# Nanobody swaps against an HTH iclR-type domain-containing protein

The target is an HTH iclR-type domain-containing protein from Cupriavidus.

Target sequence: MCTPNPILPTGSPLRMPAKPSTPNGVQSLTRAFALLELLAEHHETGLTLQDLAIKAGIDRTTAHRMARFLEAAGYIEREPASKRLHLGTTAMSLGLRAMNRPPPGSVLVTRMKALARLTGDAVFLIVRIGDHGHCLHTEEGSHRIKSFHMLTGSSRLLGQGTGSMALLARLGNDAVRAHYERHRAEYEAGGLSLMKLMRGVERCRACGYALAGADGVAGVGYALPMAMHAEAAISIVSAASRMPVARRHEMGQIIGGMFAGD

Starting nanobody, numbered sequentially along the chain: EVQLVESGGGLVQPGGSLRLSCAASGGTSSDSITGWFRQAPGKEREFVAAILSIDGATAYADSVKGRFTISADNSKNTAYLQMNSLKPEDTAVYYCAKIVPYFNFDWGQGTLVTVSS

In silico complex, binder last:
Amino acid sequence: MCTPNPILPTGSPLRMPAKPSTPNGVQSLTRAFALLELLAEHHETGLTLQDLAIKAGIDRTTAHRMARFLEAAGYIEREPASKRLHLGTTAMSLGLRAMNRPPPGSVLVTRMKALARLTGDAVFLIVRIGDHGHCLHTEEGSHRIKSFHMLTGSSRLLGQGTGSMALLARLGNDAVRAHYERHRAEYEAGGLSLMKLMRGVERCRACGYALAGADGVAGVGYALPMAMHAEAAISIVSAASRMPVARRHEMGQIIGGMFAGD
Amino acid sequence: EVQLVESGGGLVQPGGSLRLSCAASGGTSSDSITGWFRQAPGKEREFVAAILSIDGATAYADSVKGRFTISADNSKNTAYLQMNSLKPEDTAVYYCAKIVPYFNFDWGQGTLVTVSS
């Protein structure tokens, strides 16, 4: 592997002194949040310090120092026997306190419960944070879908879920393309090309709701009005055999109305 | 076992009004999601309006906003579609639908609305 050695442009290059980069404290904050996000993704099993350093792209000494700091603050906990790192109780408390003021309010939760009961299917509240949709609330129906399971607290790229797709569709085309390019490897590993993502976005804009299906699972997603607090969406997910395409459209129109008029 | 019966269809002049009813029998849920759909000859069935009975939230297709009003009377287990300022384009068979388990609908038999030009 070669060390990059950029060739300075000739002909018209402008070589101005760059503004000083952000202080080390800002970089340390970025890295600390990245560590917490990695631990959130792997919270159930935990990560060794070595795994954490590799996944975060930082040297082990820096990862150790940062993990010790976060552990002292209670954001990281170390399993004594395995030495695996997990989210700590301070992180748990912070999230629970944040939920005392949830994005959707009590009316939305009441409607989610009704929808889950009446359809028998799972209903999710998805909130956009950066490039990801985070599931902040789940209402279980009477039927469980073995091949698809979304827990409260989980997250996925915006293009990888029905509610998340509805949020992605609110962006302009250039922003959607930029989003894909930032995550191209992950999207391609999941079998989703840029063309396929853009077609899904266009379909969602035309219908007013997102439709998706994969691996025997299908869903309908609807982005909530911006006035309802944050960029949030409702997603209903069921077995694909129970969601023929025509029925998904009919349900999407009803769902859109149920959650739009507040 | 829920049965849905639509009524109130008929022939009306442009600009006129009709009130459709969707009476449900059987079932005892205090909440429901009831919708109206319509199908014109040679066209796909399209959404018209929906109501969530528990809190009265409503939805309307853009083509009927401001002209149609959906409502529910929970004591009679009946949903209504008040259609005002009717246009020839509103000519269709109107179907009542209720959301049921397994991501499905119970459908009524339909009621014909004809708006003569």

All structures and binding effects here are computed predictions, and none has been measured.

## The binder's CDR loops

Is the S29N+L52F+D55T+Y102R mutant predicted to lose affinity for the target?

Prediction: Yes, a great deal. In the parent, the best design so far, Ser29 has no stable contact, Leu52 packs against the target's Arg111 and Met258, Asp55 salt-bridges Arg111, and Tyr102 lies against His143 and Arg242. The mutant has no reliable pose. Losing a salt bridge and placing arginine near Arg242 could both hurt, but neither is tested alone.

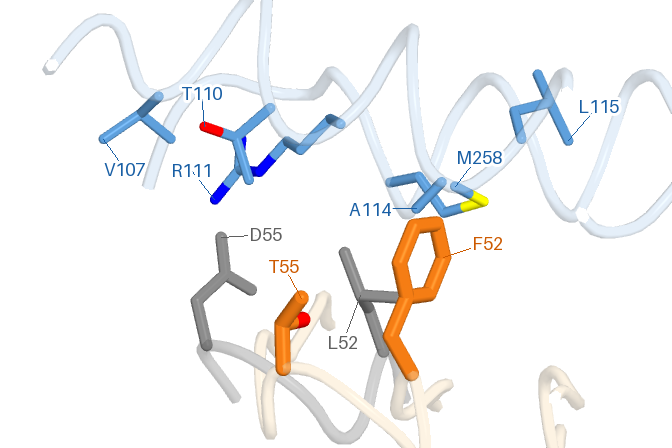
L52F and D55T near Arg111, Ala114 and Met258, with old side chains gray, new ones orange and target residues blue. Each close-up shows one of several predicted models, with close polar atoms joined by dashes; the text goes by what most predictions agree on, which may be fewer bonds.

Is modelled binding lost with V100G+Y102N?

Prediction: No, it improves greatly, and this mutant becomes the parent. Binder position 100 only grazes the target, before and after. Asn102 gives up tyrosine's packing, hydrogen-bonds to the target's His143, and makes backbone bonds with Leu118, replacing Thr119, and with Arg247. The pose shifts, bringing binder Ile54 onto Ala114 and Ala57 onto Met258. A flexible glycine and a smaller polar residue may let CDR3 settle, though the credit cannot be divided.

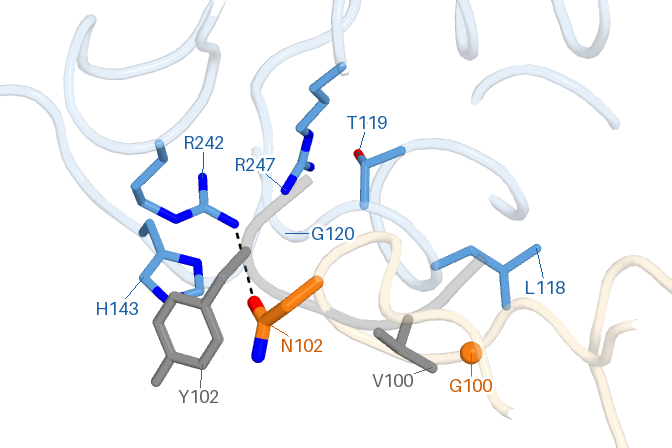
Y102N and V100G near the target's Leu118, Thr119, His143 and Arg247.

## CDR1 and CDR2 against the target's helices

Up, down, or flat: predicted binding after A50N?

Prediction: Down, sharply. Binder Ala50 just brushes the target's Ile254 and Met258, and with asparagine no dependable pose emerges. A larger, polar group probably fits badly beside these hydrophobic side chains.

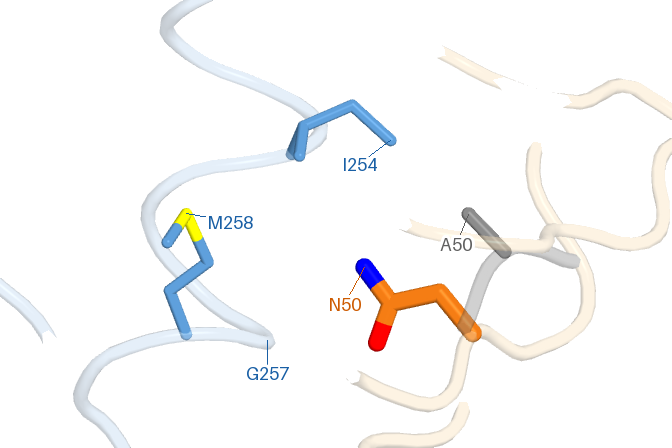
A50N beside the target's Ile254, Gly257 and Met258.

Would the L52V mutant be expected to bind more weakly than the parent, or more strongly?

Prediction: Much more weakly, most likely. Binder Leu52 rests on the target's Arg111 and Met258, whereas valine leaves the pose uncertain. Being shorter and branched nearer the backbone, it may be unable to reach both.

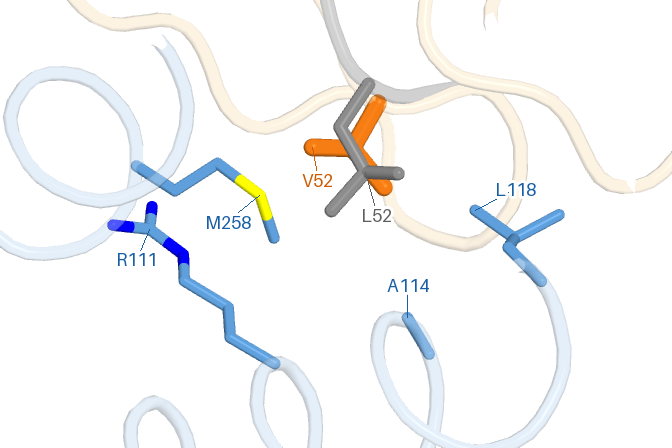
L52V among the target's Arg111, Ala114, Leu118 and Met258.

Would ordering I33V give us a better predicted binder than we have now?

Prediction: No, a far worse one. Ile33 in CDR1 spans the target's Leu118, Ile254 and Met258, while valine keeps only Leu118. Binder Ala57 also leaves Met258. One carbon seems to matter because it lets the side chain bridge two helices.

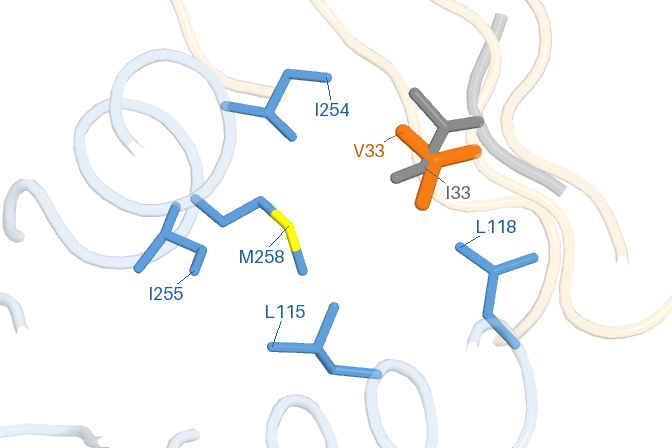
I33V facing the target's Leu118, Ile254 and Met258.

Does the L52F mutant lose predicted affinity?

Prediction: Yes, heavily. The ring keeps the target's Met258 but exchanges Arg111 for Ala114, and binder Phe103 loses its backbone bond to Leu118 while gaining one to Arg247. Since larger and smaller residues both fare badly, position 52 appears to need leucine's shape. This swap alone could account for the first mutant's result.

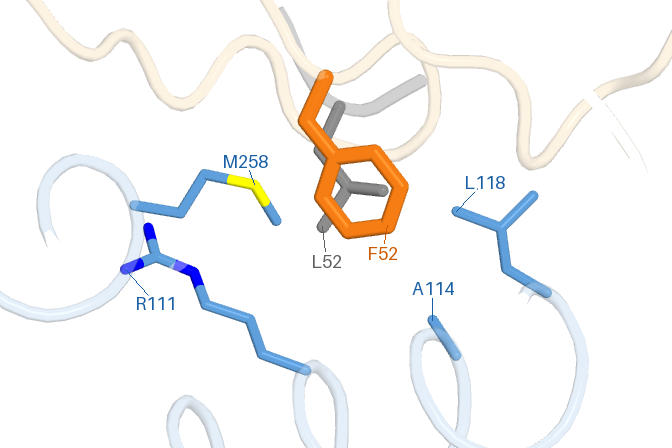
L52F near the target's Arg111, Ala114 and Met258.

## CDR3 and its polar surroundings

Is modelled binding lost with F103W?

Prediction: No, it is gained, and this is the new parent. Binder Phe103 packs against the target's Arg247, Glu250, Met251 and Ile255. Tryptophan keeps the backbone bond to Leu118, extends the packing to Thr119 and Ile254, and hydrogen-bonds to Glu250. Its broader ring probably fills the site better, while its NH suits the polar rim.

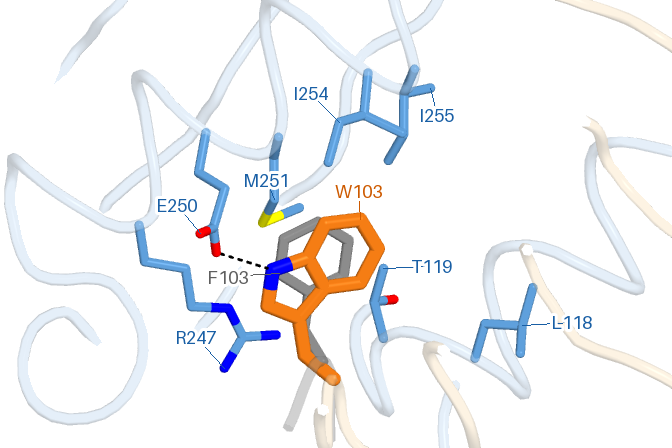
F103W among the target's Thr119, Glu250, Met251, Ile254 and Ile255.

Up, down, or flat: predicted binding after T34V+S53I+P101R+F105K?

Prediction: Flat, so the parent stays. Binder positions 34 and 53 hold no lasting contact either way, and Arg101, like proline, only skims the target. Lys105 replaces packing on the target's Glu250 with a salt bridge, while binder Trp103 loses Ile254. Gains and losses may cancel.

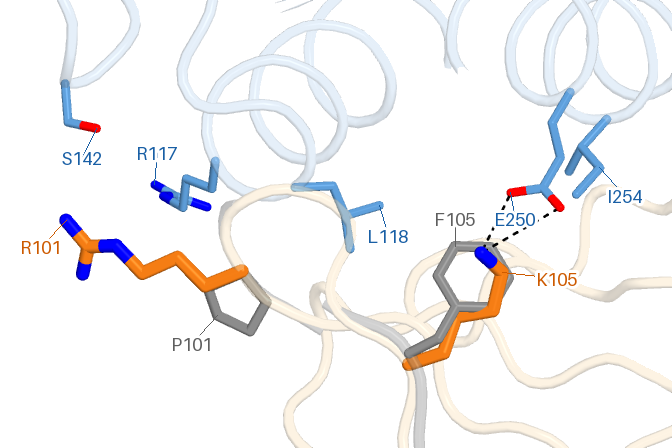
F105K and P101R near the target's Arg117, Ser142 and Glu250.

Would the P101D mutant be expected to bind more weakly than the parent, or more strongly?

Prediction: Probably neither; they are roughly equal, and the parent is kept. Binder Pro101 hardly meets the target's Arg117, whereas aspartate forms a salt bridge with it. Charges near a surface are already well hydrated, so pairing them may bring little.

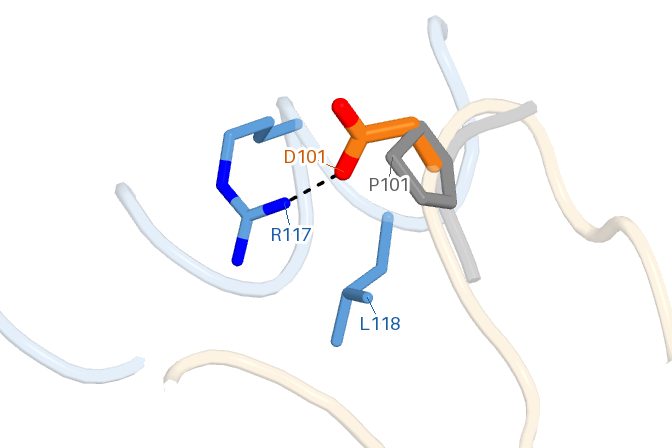
P101D beside the target's Arg117 and Leu118.

## CDR2 and CDR3 across the hydrophobic patch

Would ordering L52A+G100Y give us a better predicted binder?

Prediction: No, a much poorer one, without a trustworthy pose. Alanine removes most of the binder side chain that lay on the target's Arg111 and Met258, and tyrosine adds bulk where glycine skimmed Leu118. The earlier swaps at 52 make alanine a suspect, but tyrosine may contribute.

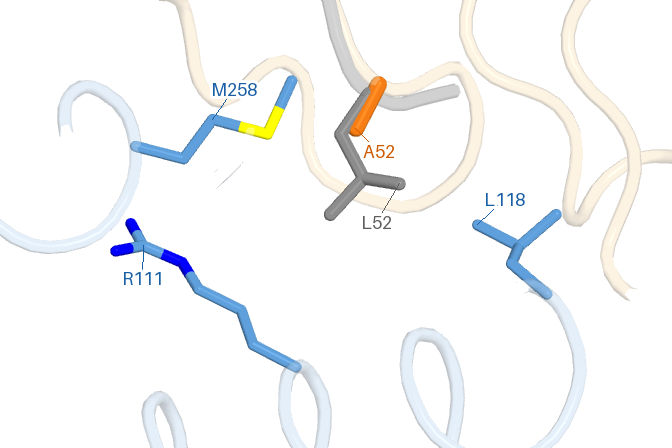
L52A, laid onto the parent's pose, near the target's Arg111, Leu118 and Met258.

Is the A50V+A57V+G100S+W103F mutant predicted to lose affinity?

Prediction: Yes, by a wide margin, and its placement is uncertain. Three small binder residues grow: Ala50 beside the target's Ile254, Ala57 on Arg111 and Met258, and Gly100 beside Leu118. The favorable tryptophan is also removed. Crowding is plausible, but no single swap can be blamed.

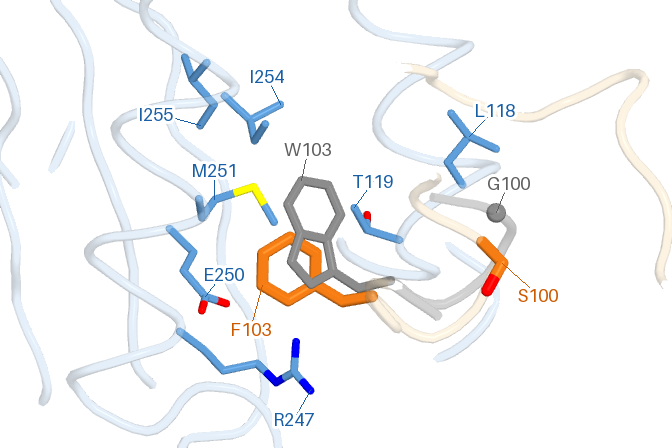
W103F and G100S near the target's Leu118, Glu250, Met251 and Ile254.

Is modelled binding lost with I51A+D55E+G100K+F105L?

Prediction: Yes, it declines steeply. Binder Glu55 keeps aspartate's charge yet loses the salt bridge to the target's Arg111. Ala51 gives up a faint touch on Met258, Leu105 leaves Glu250, and Lys100 still only grazes Leu118. The pose moves, and binder Ala57 and Ala59 lose their packing. Matching charge does not guarantee that a contact survives.

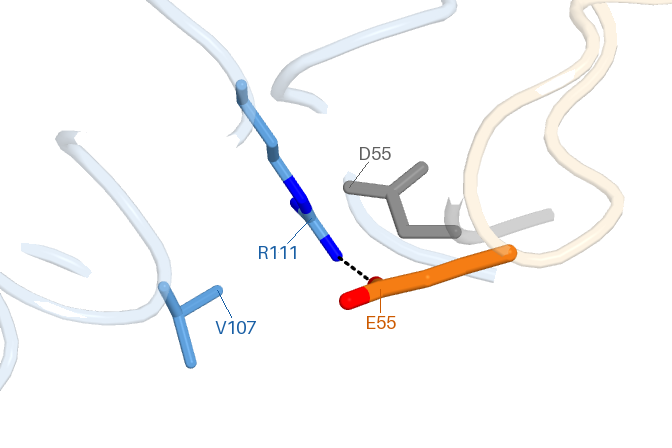
D55E near the target's Val107 and Arg111.

Up, down, or flat: predicted binding after A50T+A57G?

Prediction: Far down. Binder Thr50 packs against the target's Gly257 instead of brushing Ile254 and Met258, while Gly57 loses alanine's packing on Arg111 and Met258. The missing methyl may matter, though every mutant enlarging position 50 has also done badly.

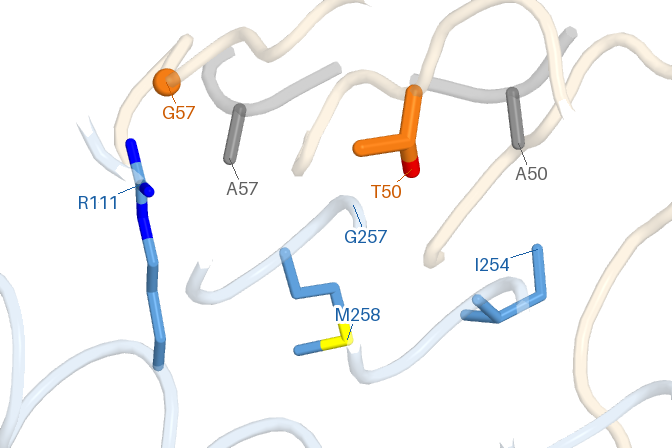
A50T and A57G near the target's Arg111, Ile254, Gly257 and Met258.

Would the S32N+I51Y+W103F+F105L mutant be expected to bind more weakly than the parent, or more strongly?

Prediction: Much more weakly, most likely. Binder Asn32, like serine, skims the target's Leu118, and Tyr51 loses a light contact with Met258. Phe103 moves toward Ile236 and Met243, dropping the hydrogen bonds to Leu118 and Glu250. Leu105 adds packing on Met251 and Ile254, apparently too little to offset the losses.

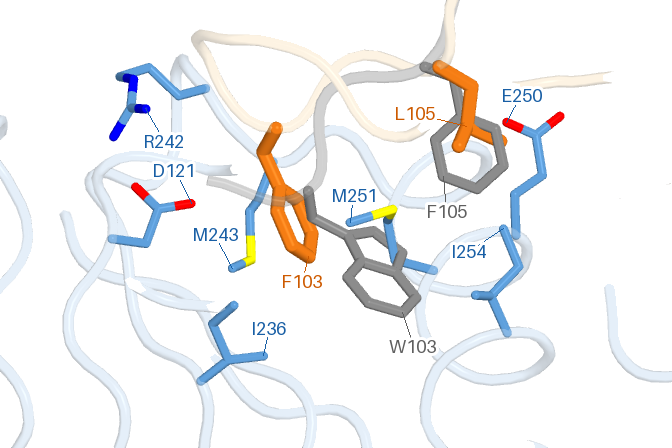
W103F and F105L near the target's Ile236, Met243, Glu250 and Met251, with the parent laid onto the mutant's pose.

## CDR3 beside His143

Would ordering S29L+P101D+N104D+F105K give us a better predicted binder?

Prediction: Yes, a better one, which becomes the parent. Binder position 29 remains without a stable contact. Asp101 now hydrogen-bonds to the target's His143 and, backbone to backbone, to Leu118. Asp104 comes lightly against Arg247, Lys105 salt-bridges Glu250, and binder Thr58 gains a backbone bond with Met258. P101D and F105K each appeared in a mutant that came out level, so the gain may depend on the combination.

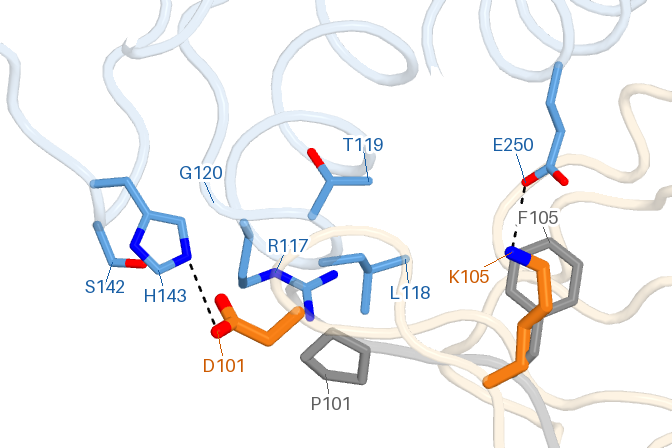
P101D and F105K near the target's Leu118, His143 and Glu250.

Does the D101E mutant lose predicted affinity?

Prediction: No, affinity is preserved, and the parent stays. Binder Glu101 retains aspartate's bonds to the target's Leu118 and His143 and adds one to Ser142, while binder Ile54 leaves Ala114. This polar edge seems to accommodate either length of acid.

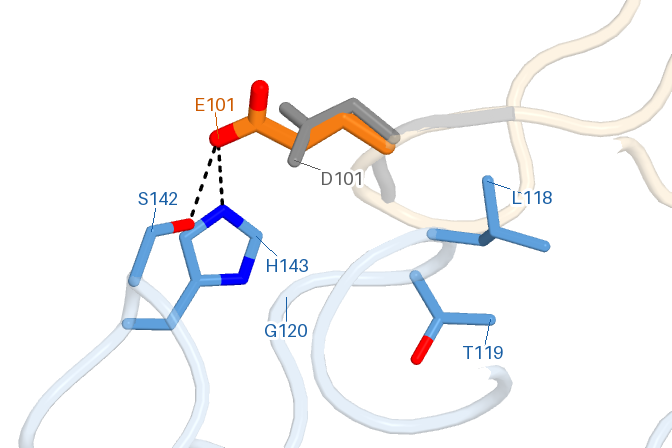
D101E beside the target's Leu118, Ser142 and His143.

## What this target wants

The best design carries S29L+V100G+P101D+Y102N+F103W+N104D+F105K. It has a confidently modelled interface and is predicted to bind far better than the start.

Its sequence: EVQLVESGGGLVQPGGSLRLSCAASGGTLSDSITGWFRQAPGKEREFVAAILSIDGATAYADSVKGRFTISADNSKNTAYLQMNSLKPEDTAVYYCAKIGDNWDKDWGQGTLVTVSS

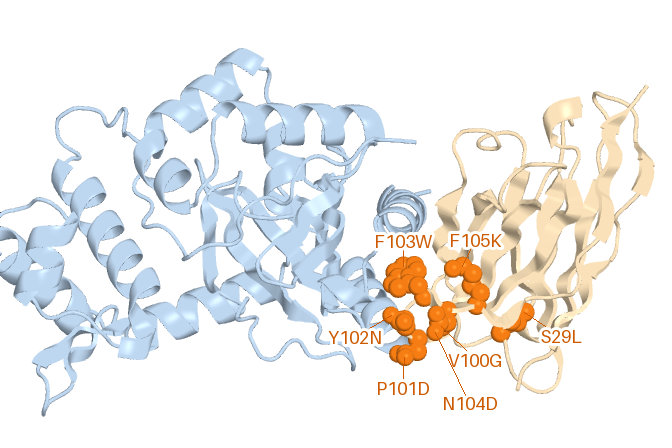
The whole final complex, target pale blue and binder pale orange, with side chains that differ from the start as orange spheres.

The predictions favor closely fitted hydrophobic side chains against the target's helices: binder Ile33 on Leu118, Leu52 and Ala57 on Arg111 and Met258, and a small Ala50 by Ile254. Framework Phe37 and Phe47 extend this surface. In CDR3 they favor the Gly100 and Asn102 pair, with tryptophan at 103 against Met251, Ile254 and Ile255. In the final model, that tryptophan hydrogen-bonds to the target's Asp121, and Asn102 to Thr119, Arg242 and Arg247.

Around the edge, the favored design pairs binder Asp31 with Arg117, Asp55 with Arg111, Lys105 with Glu250, and an acid at 101 with His143, although an added salt bridge need not improve predicted binding. The predictions argue against shortening Ile33, enlarging Ala50, replacing Leu52 or returning Trp103 to phenylalanine. Changes to Asp55, Ala57 and Gly100 also look risky, but were tried only alongside other swaps.